Side-chain replacements in a nanobody designed against a CdiI immunity protein

The target was a CdiI immunity protein domain-containing protein from Enterobacterales, possibly a single domain of it. All structures were computed, and every effect on binding was a calculated estimate with no experiment behind it.

Target sequence: MKDINVFGLDSLIALYFGQNYDLFGSGESVEAQIDAWIADTPPALRHGLIGDIDQFTEESDNLEEDFENRYGAEFSTELWDTTPVDFLSLLKKKVTSSLS

Starting nanobody: EVQLVESGGGLVQPGGSLRLSCAASGRTDNIMFMAWFRQAPGQEREFVAGILIAFDHTLYADSVRGRFTNSRDNSKNTLYLQMNSLRAEDTAVYYCAAIEMLIDKRTGRVTFTDYWGQGTLVTVSS

Residues were numbered sequentially along each chain, without an antibody numbering scheme. The starting design used all three CDRs and part of its framework. In CDR1, M32 lay against the target's F7, S11 and L15. The binder's F33, F37, F47 and L59 gathered around the target's helical L23 and F24, while CDR2 reached D40 through L52, F55 and H57. CDR3 stretched from the target's Q19 and N20, across A14, to the segment from E68 to E74, where it made backbone hydrogen bonds.

This design was the first baseline, and each variant was made from and compared with the baseline current at the time.

The first replacement was L52->K in CDR2, where the leucine had rested on the target's F24 and D40. The variant was predicted to bind far more weakly and was dropped. It could not be placed reliably on the target, so its contacts were unknown. Lysine might have paired with D40, but a charge was probably costly in such nonpolar surroundings.

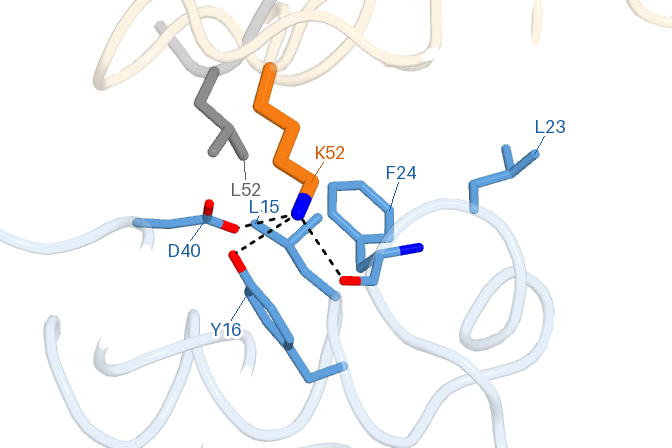
L52->K near the target's L15, Y16, L23, F24 and D40, with the old side chain gray, the new one orange and target residues blue. Throughout, dashed lines are the polar contacts of just the one model drawn; the discussion ignores those that don't recur across predictions.

A54->F in CDR2 came together with I103->L and G108->N in CDR3. A54 had no consistent partner, I103 grazed the target's D10 and R70, and the backbone of G108 hydrogen-bonded to R70. The combination was predicted to boost binding and became the baseline. F54 reached the target's F7, L103 only brushed R70, N108 hydrogen-bonded to R70, and the binder's V110 picked up D10. The new aromatic pairing was a plausible benefit, but this comparison could not divide the credit.

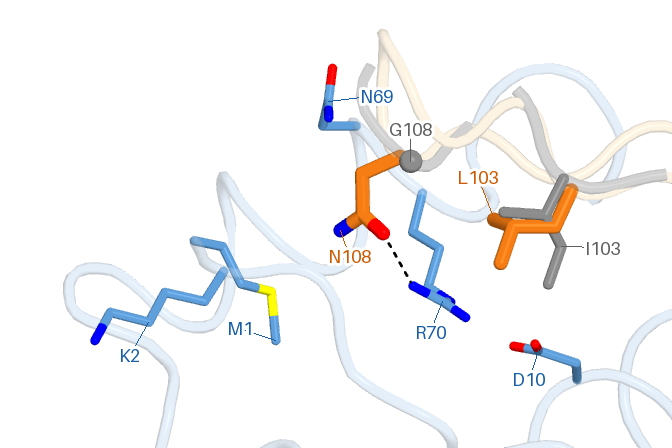
G108->N and I103->L with the target's M1, K2, D10, N69 and R70.

L103->I reversed one of those replacements, at a leucine that only skimmed the target's R70. By the model, this variant was less likely to bind, and leucine stayed. Isoleucine lightly touched D10 and R70, while the binder's M101 lost S11 and A14 and its V110 lost D10. Leucine had therefore contributed in this background, perhaps because isoleucine's branch next to the backbone disturbed the seating of CDR3.

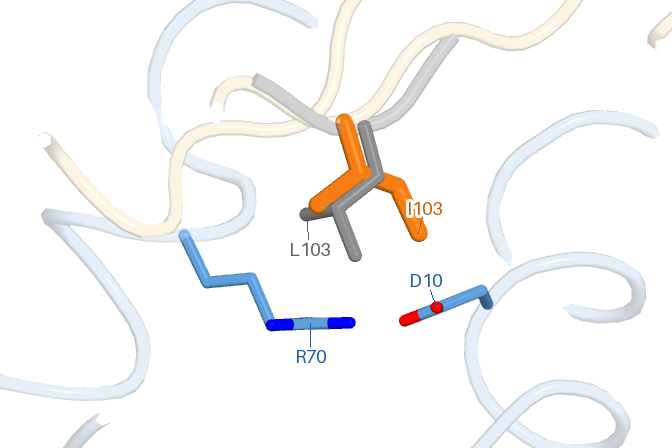
L103->I beside the target's D10 and R70.

I99->L exchanged the same isomers at the base of CDR3, where isoleucine sat against the target's L15 and N20. Binding was predicted to weaken, so I99 was kept. Leucine made only glancing contact with A14 and L15. The binder's F33 and L52 gained L15, but F37 lost L23, M101 lost A14 and V110 lost D10. Side-chain shape evidently mattered here even at equal size and similar hydrophobicity.

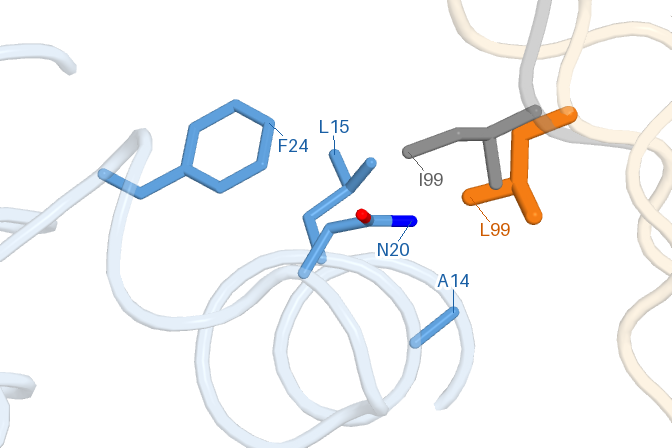
I99->L among the target's A14, L15, N20 and F24.

In CDR1, F33->V replaced a ring that leaned on the target's F24. This was predicted to diminish binding and was not kept. Valine touched L15 instead, and its neighbors rearranged: the binder's F47 moved from L23 to F24, M32 moved from L15 to A14, and L52 lost F24. A small side chain probably could not fill this hydrophobic patch as the ring had.

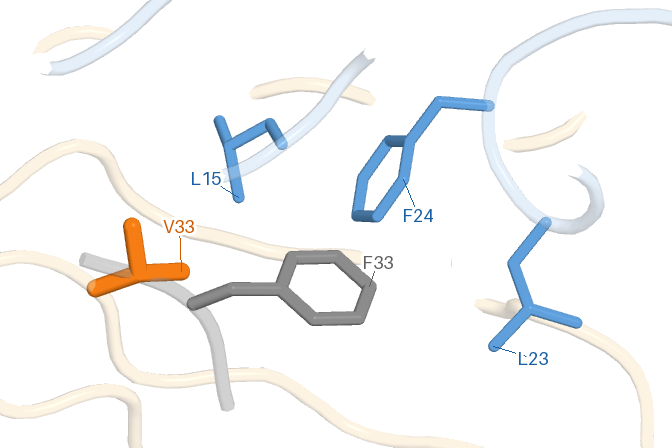
F33->V with the target's L15, L23 and F24.

V110->L and T111->V altered adjacent CDR3 residues. V110 contacted the target's D10, R70 and Y71 and shared a backbone hydrogen bond with R70, while T111 just reached E74. The pair was predicted to bind more weakly and was set aside. L110 kept the valine's contacts, but V111 had no lasting partner, and the binder's F112 lost G18 and its backbone bond to E74. Either replacement might have pulled this stretch out of alignment.

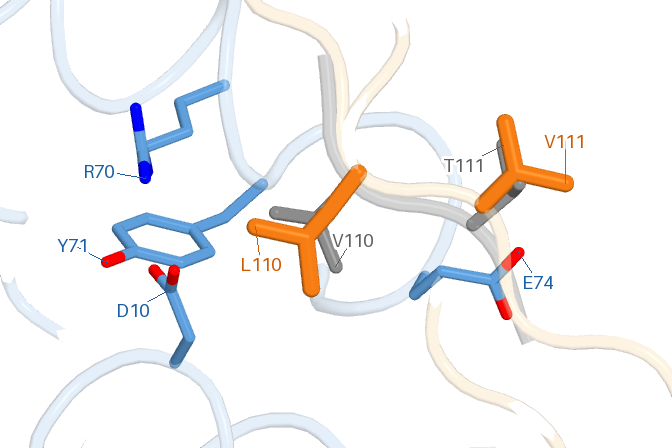
V110->L and T111->V with the target's D10, R70, Y71 and E74.

L59->P changed a CDR2 leucine that lay on the target's F24. The model made this variant much less likely to bind, and L59 remained. Proline had no persistent target contact, although the binder's F33 gained L23. Besides giving up a nonpolar contact, proline removed a backbone NH and may have distorted the strand leaving CDR2.

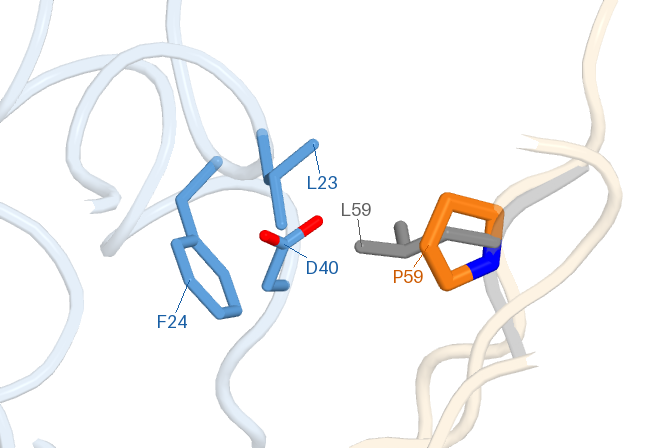
L59->P near the target's L23, F24 and D40.

L52->F put an aromatic ring in place of the leucine touching the target's F24. Predicted binding fell sharply, and the baseline stood. F52 met L15 instead, the binder's M32 traded F7 and L15 for A14, and F47 lost L23. Taken with the lysine result, this suggested that the position needed a suitable size and shape as well as nonpolar character.

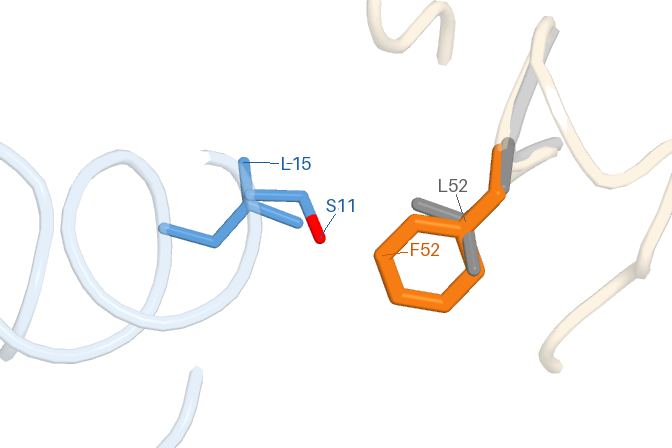
L52->F with the target's S11 and L15, the old binder superimposed on the new pose.

H57->F replaced a CDR2 histidine that rested against the target's D40 and hydrogen-bonded to it. The variant was predicted to bind more tightly and became the baseline. F57 lay on P42 and L45, whose hydrocarbon side chains probably suited a phenyl ring well enough to outweigh the lost bond. Contacts also shifted elsewhere: the binder's F33 gained L15, F47 moved from L23 to F24, and M32 exchanged F7 and L15 for A14. Similar shifts had accompanied unfavorable variants, so they did not explain the gain by themselves.

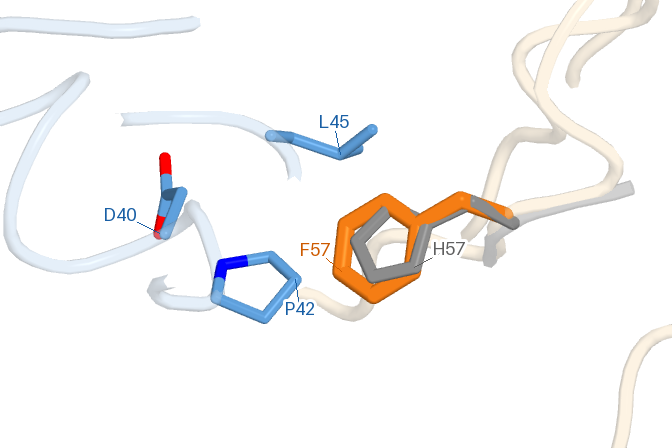
H57->F with the target's D40, P42 and L45, the old binder superimposed on the new pose.

The next variant combined L52->M, I99->V and F112->P. By now L52 only grazed the target's S11 and L15, and I99 grazed L15. F112 sat against I13, A14 and E74, with a backbone hydrogen bond to E74. Together the replacements were predicted to diminish binding, and none was retained. The pose shifted, with M52 reaching L15, Y16, F24 and D40 and V99 meeting L15. P112 kept A14 and E74 but lost I13 and the hydrogen bond, while the binder's F55 left F7 and G8. Proline was a reasonable suspect, though its effect was not isolated.

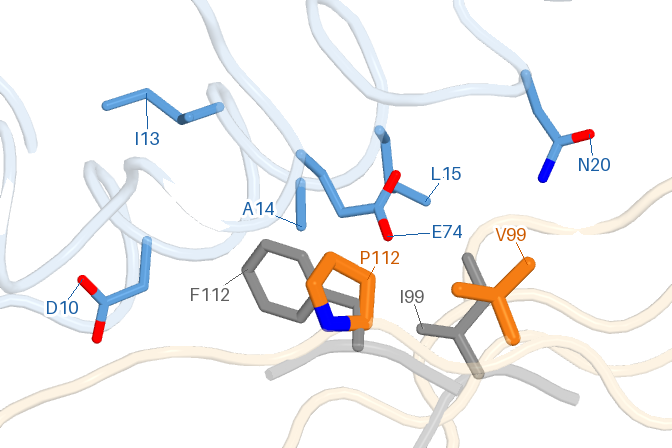
F112->P and I99->V with the target's D10, I13, A14, L15, N20 and E74.

N108->G and D114->W both lay in CDR3, where N108 hydrogen-bonded to the target's R70 and D114 to N20. By the model this variant was more likely to bind, and it became the baseline. G108 merely brushed K2 and R70, whereas W114 spread over Q19, N20 and F24, and the binder's I99 settled against L15. The broad indole ring could plausibly cover both amides and the neighboring aromatic, although the replacements were not tested separately.

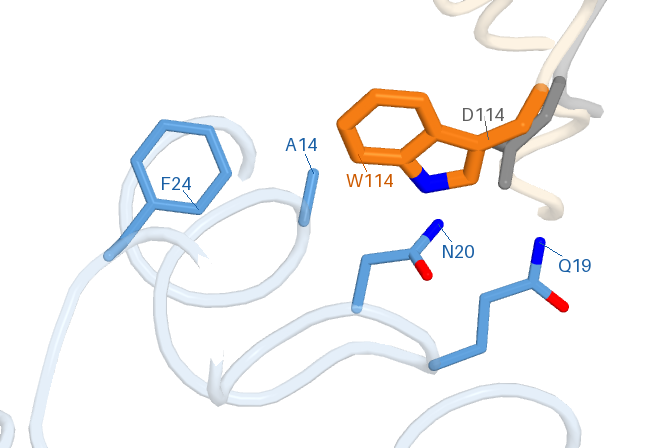
D114->W with the target's A14, Q19, N20 and F24.

G108->R added a long, charged side chain where glycine had skimmed the target's K2 and R70. Predicted binding was essentially unchanged, so glycine stayed. R108 contacted K2 and D3, hydrogen-bonded to the K2 backbone and formed a salt bridge with D3. However, the binder's K105 lost D3, and R109 lost its bond to the N69 backbone. The new interactions may simply have substituted for old ones.

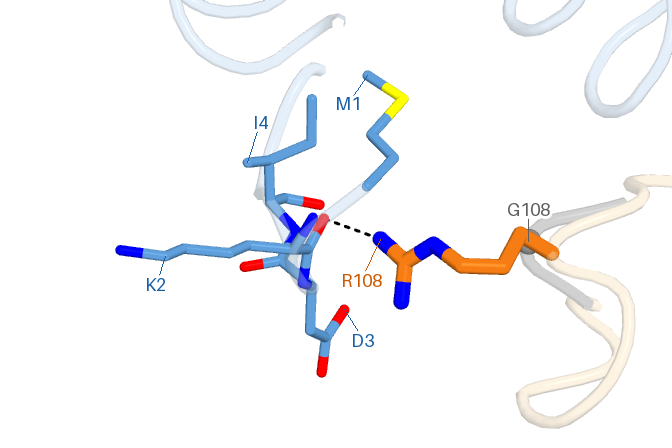
G108->R beside the target's M1, K2, D3 and I4.

L103->N was paired with V110->I. L103 lightly touched the target's K2, D3 and R70, and V110 lay against R70 and Y71 with its backbone bond to R70. The model saw no clear difference in binding, and the baseline was kept. N103 still brushed K2 and R70, while I110 preserved the bond but lost Y71. Position 103 apparently did not have to be hydrophobic, consistent with branching having been isoleucine's problem there, although the two effects could have cancelled.

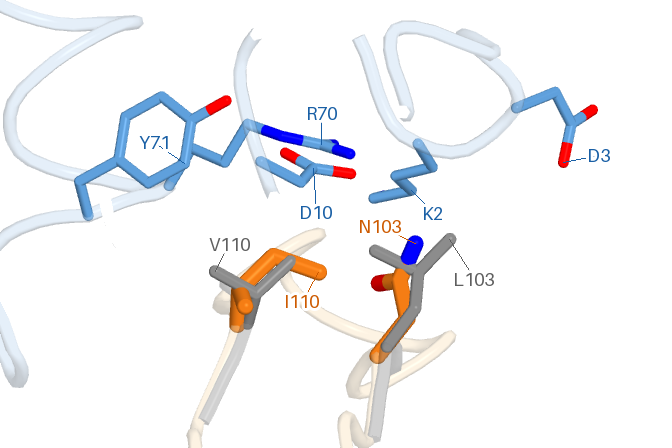
V110->I and L103->N with the target's K2, D3, D10, R70 and Y71.

F112->W enlarged a ring that contacted the target's D10, I13, A14 and E74, at a residue whose backbone bonded to E74. This variant was predicted to bind more weakly and was discarded. Tryptophan retained I13, A14 and E74 but lost D10 and the hydrogen bond. The binder's V110 also lost Y71, and M32 lost A14. The larger ring probably did not fit without displacing the backbone.

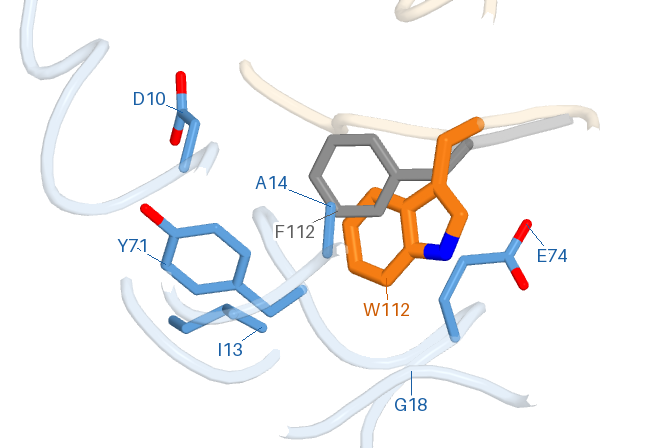
F112->W among the target's D10, I13, A14, G18, Y71 and E74.

M32->L, L103->I and W114->T were made together. M32 had rested on the target's S11 and A14, L103 had grazed K2, D3 and R70, and W114 had covered Q19, N20 and F24. A large loss of binding was predicted, and all three were rejected. L32 touched F7 and S11, I103 brushed D10 and R70, and T114 hydrogen-bonded to Q19 and N20 without reaching F24. Losing the indole and restoring the previously unfavorable isoleucine could both have contributed, and the role of M32 remained unresolved.

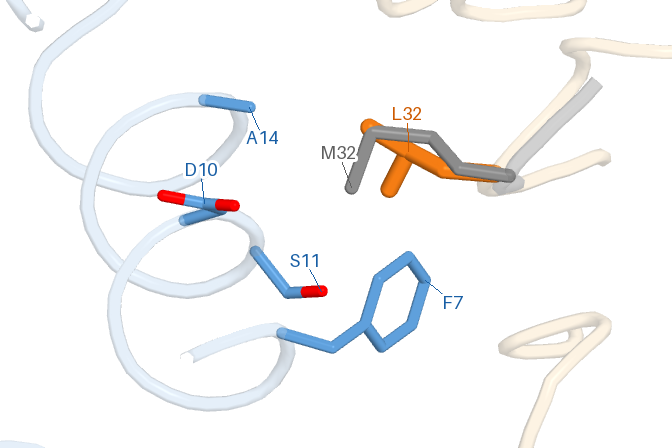
M32->L with the target's F7, D10, S11 and A14.

Another variant carried G108->W, R109->E and F112->H. G108 was in slight contact with the target's K2 and R70, R109 lay along N69 and A73 and bonded to the N69 backbone, and F112 occupied its site by D10, I13, A14 and E74. The variant was far less likely to bind, by the model, and was not adopted. W108 reached M1, K2 and D3, but E109 lost the hydrogen bond and only skimmed N69, R70 and A73. H112 kept A14 and bonded to E74, yet lost D10 and I13. A negative charge near the target's acidic E68 and E74 and a smaller, more polar ring were both plausible causes.

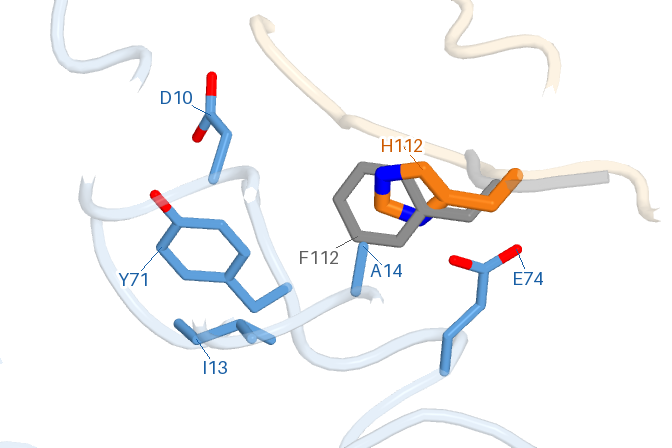
F112->H with the target's D10, I13, A14, Y71 and E74.

The best design overall was the baseline established by N108->G and D114->W. It differed from the start by A54->F, H57->F, I103->L and D114->W, with position 108 back at glycine. It was predicted to bind far more tightly than the starting design, and its interface was modelled with confidence.

Final nanobody: EVQLVESGGGLVQPGGSLRLSCAASGRTDNIMFMAWFRQAPGQEREFVAGILIFFDFTLYADSVRGRFTNSRDNSKNTLYLQMNSLRAEDTAVYYCAAIEMLLDKRTGRVTFTWYWGQGTLVTVSS

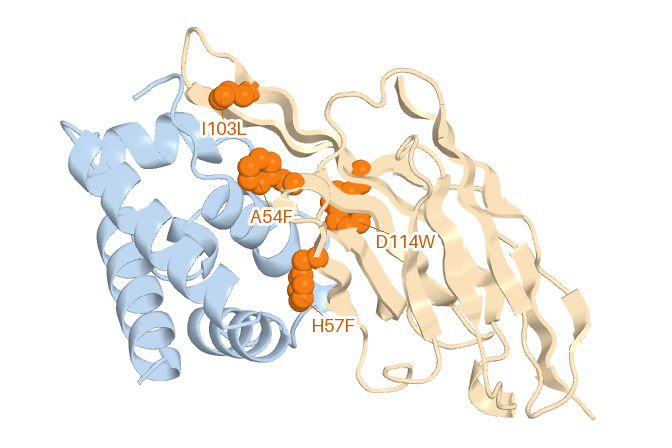
The whole final complex, with the target pale blue, the binder pale orange and the side chains that differed from the start as orange spheres.

Overall, the predictions favored well-fitted nonpolar side chains on the target's exposed hydrophobic surfaces. The binder's F33, F37 and F47 covered the patch formed by L15, L23 and F24, supported by isoleucine at 99 and leucine at 52 and 59. Phenylalanines at 54, 55 and 57 covered the target's F7, P42 and L45, with the evidence clearest at 57. Tryptophan at 114 appeared to suit the target's Q19, N20 and F24 better than small polar residues did.

In CDR3, the predictions favored phenylalanine at 112 against the target's I13 and A14, and keeping the hydrogen bonds from the binder's R109, V110 and F112 to N69, R70 and E74. Position 108 tolerated arginine but gained nothing from its salt bridge. They argued against lysine or phenylalanine at 52, valine at 33, proline at 59, leucine at 99, isoleucine at 103 and tryptophan at 112. Acidic 109 and proline or histidine at 112 were also suspect, though seen only in combinations.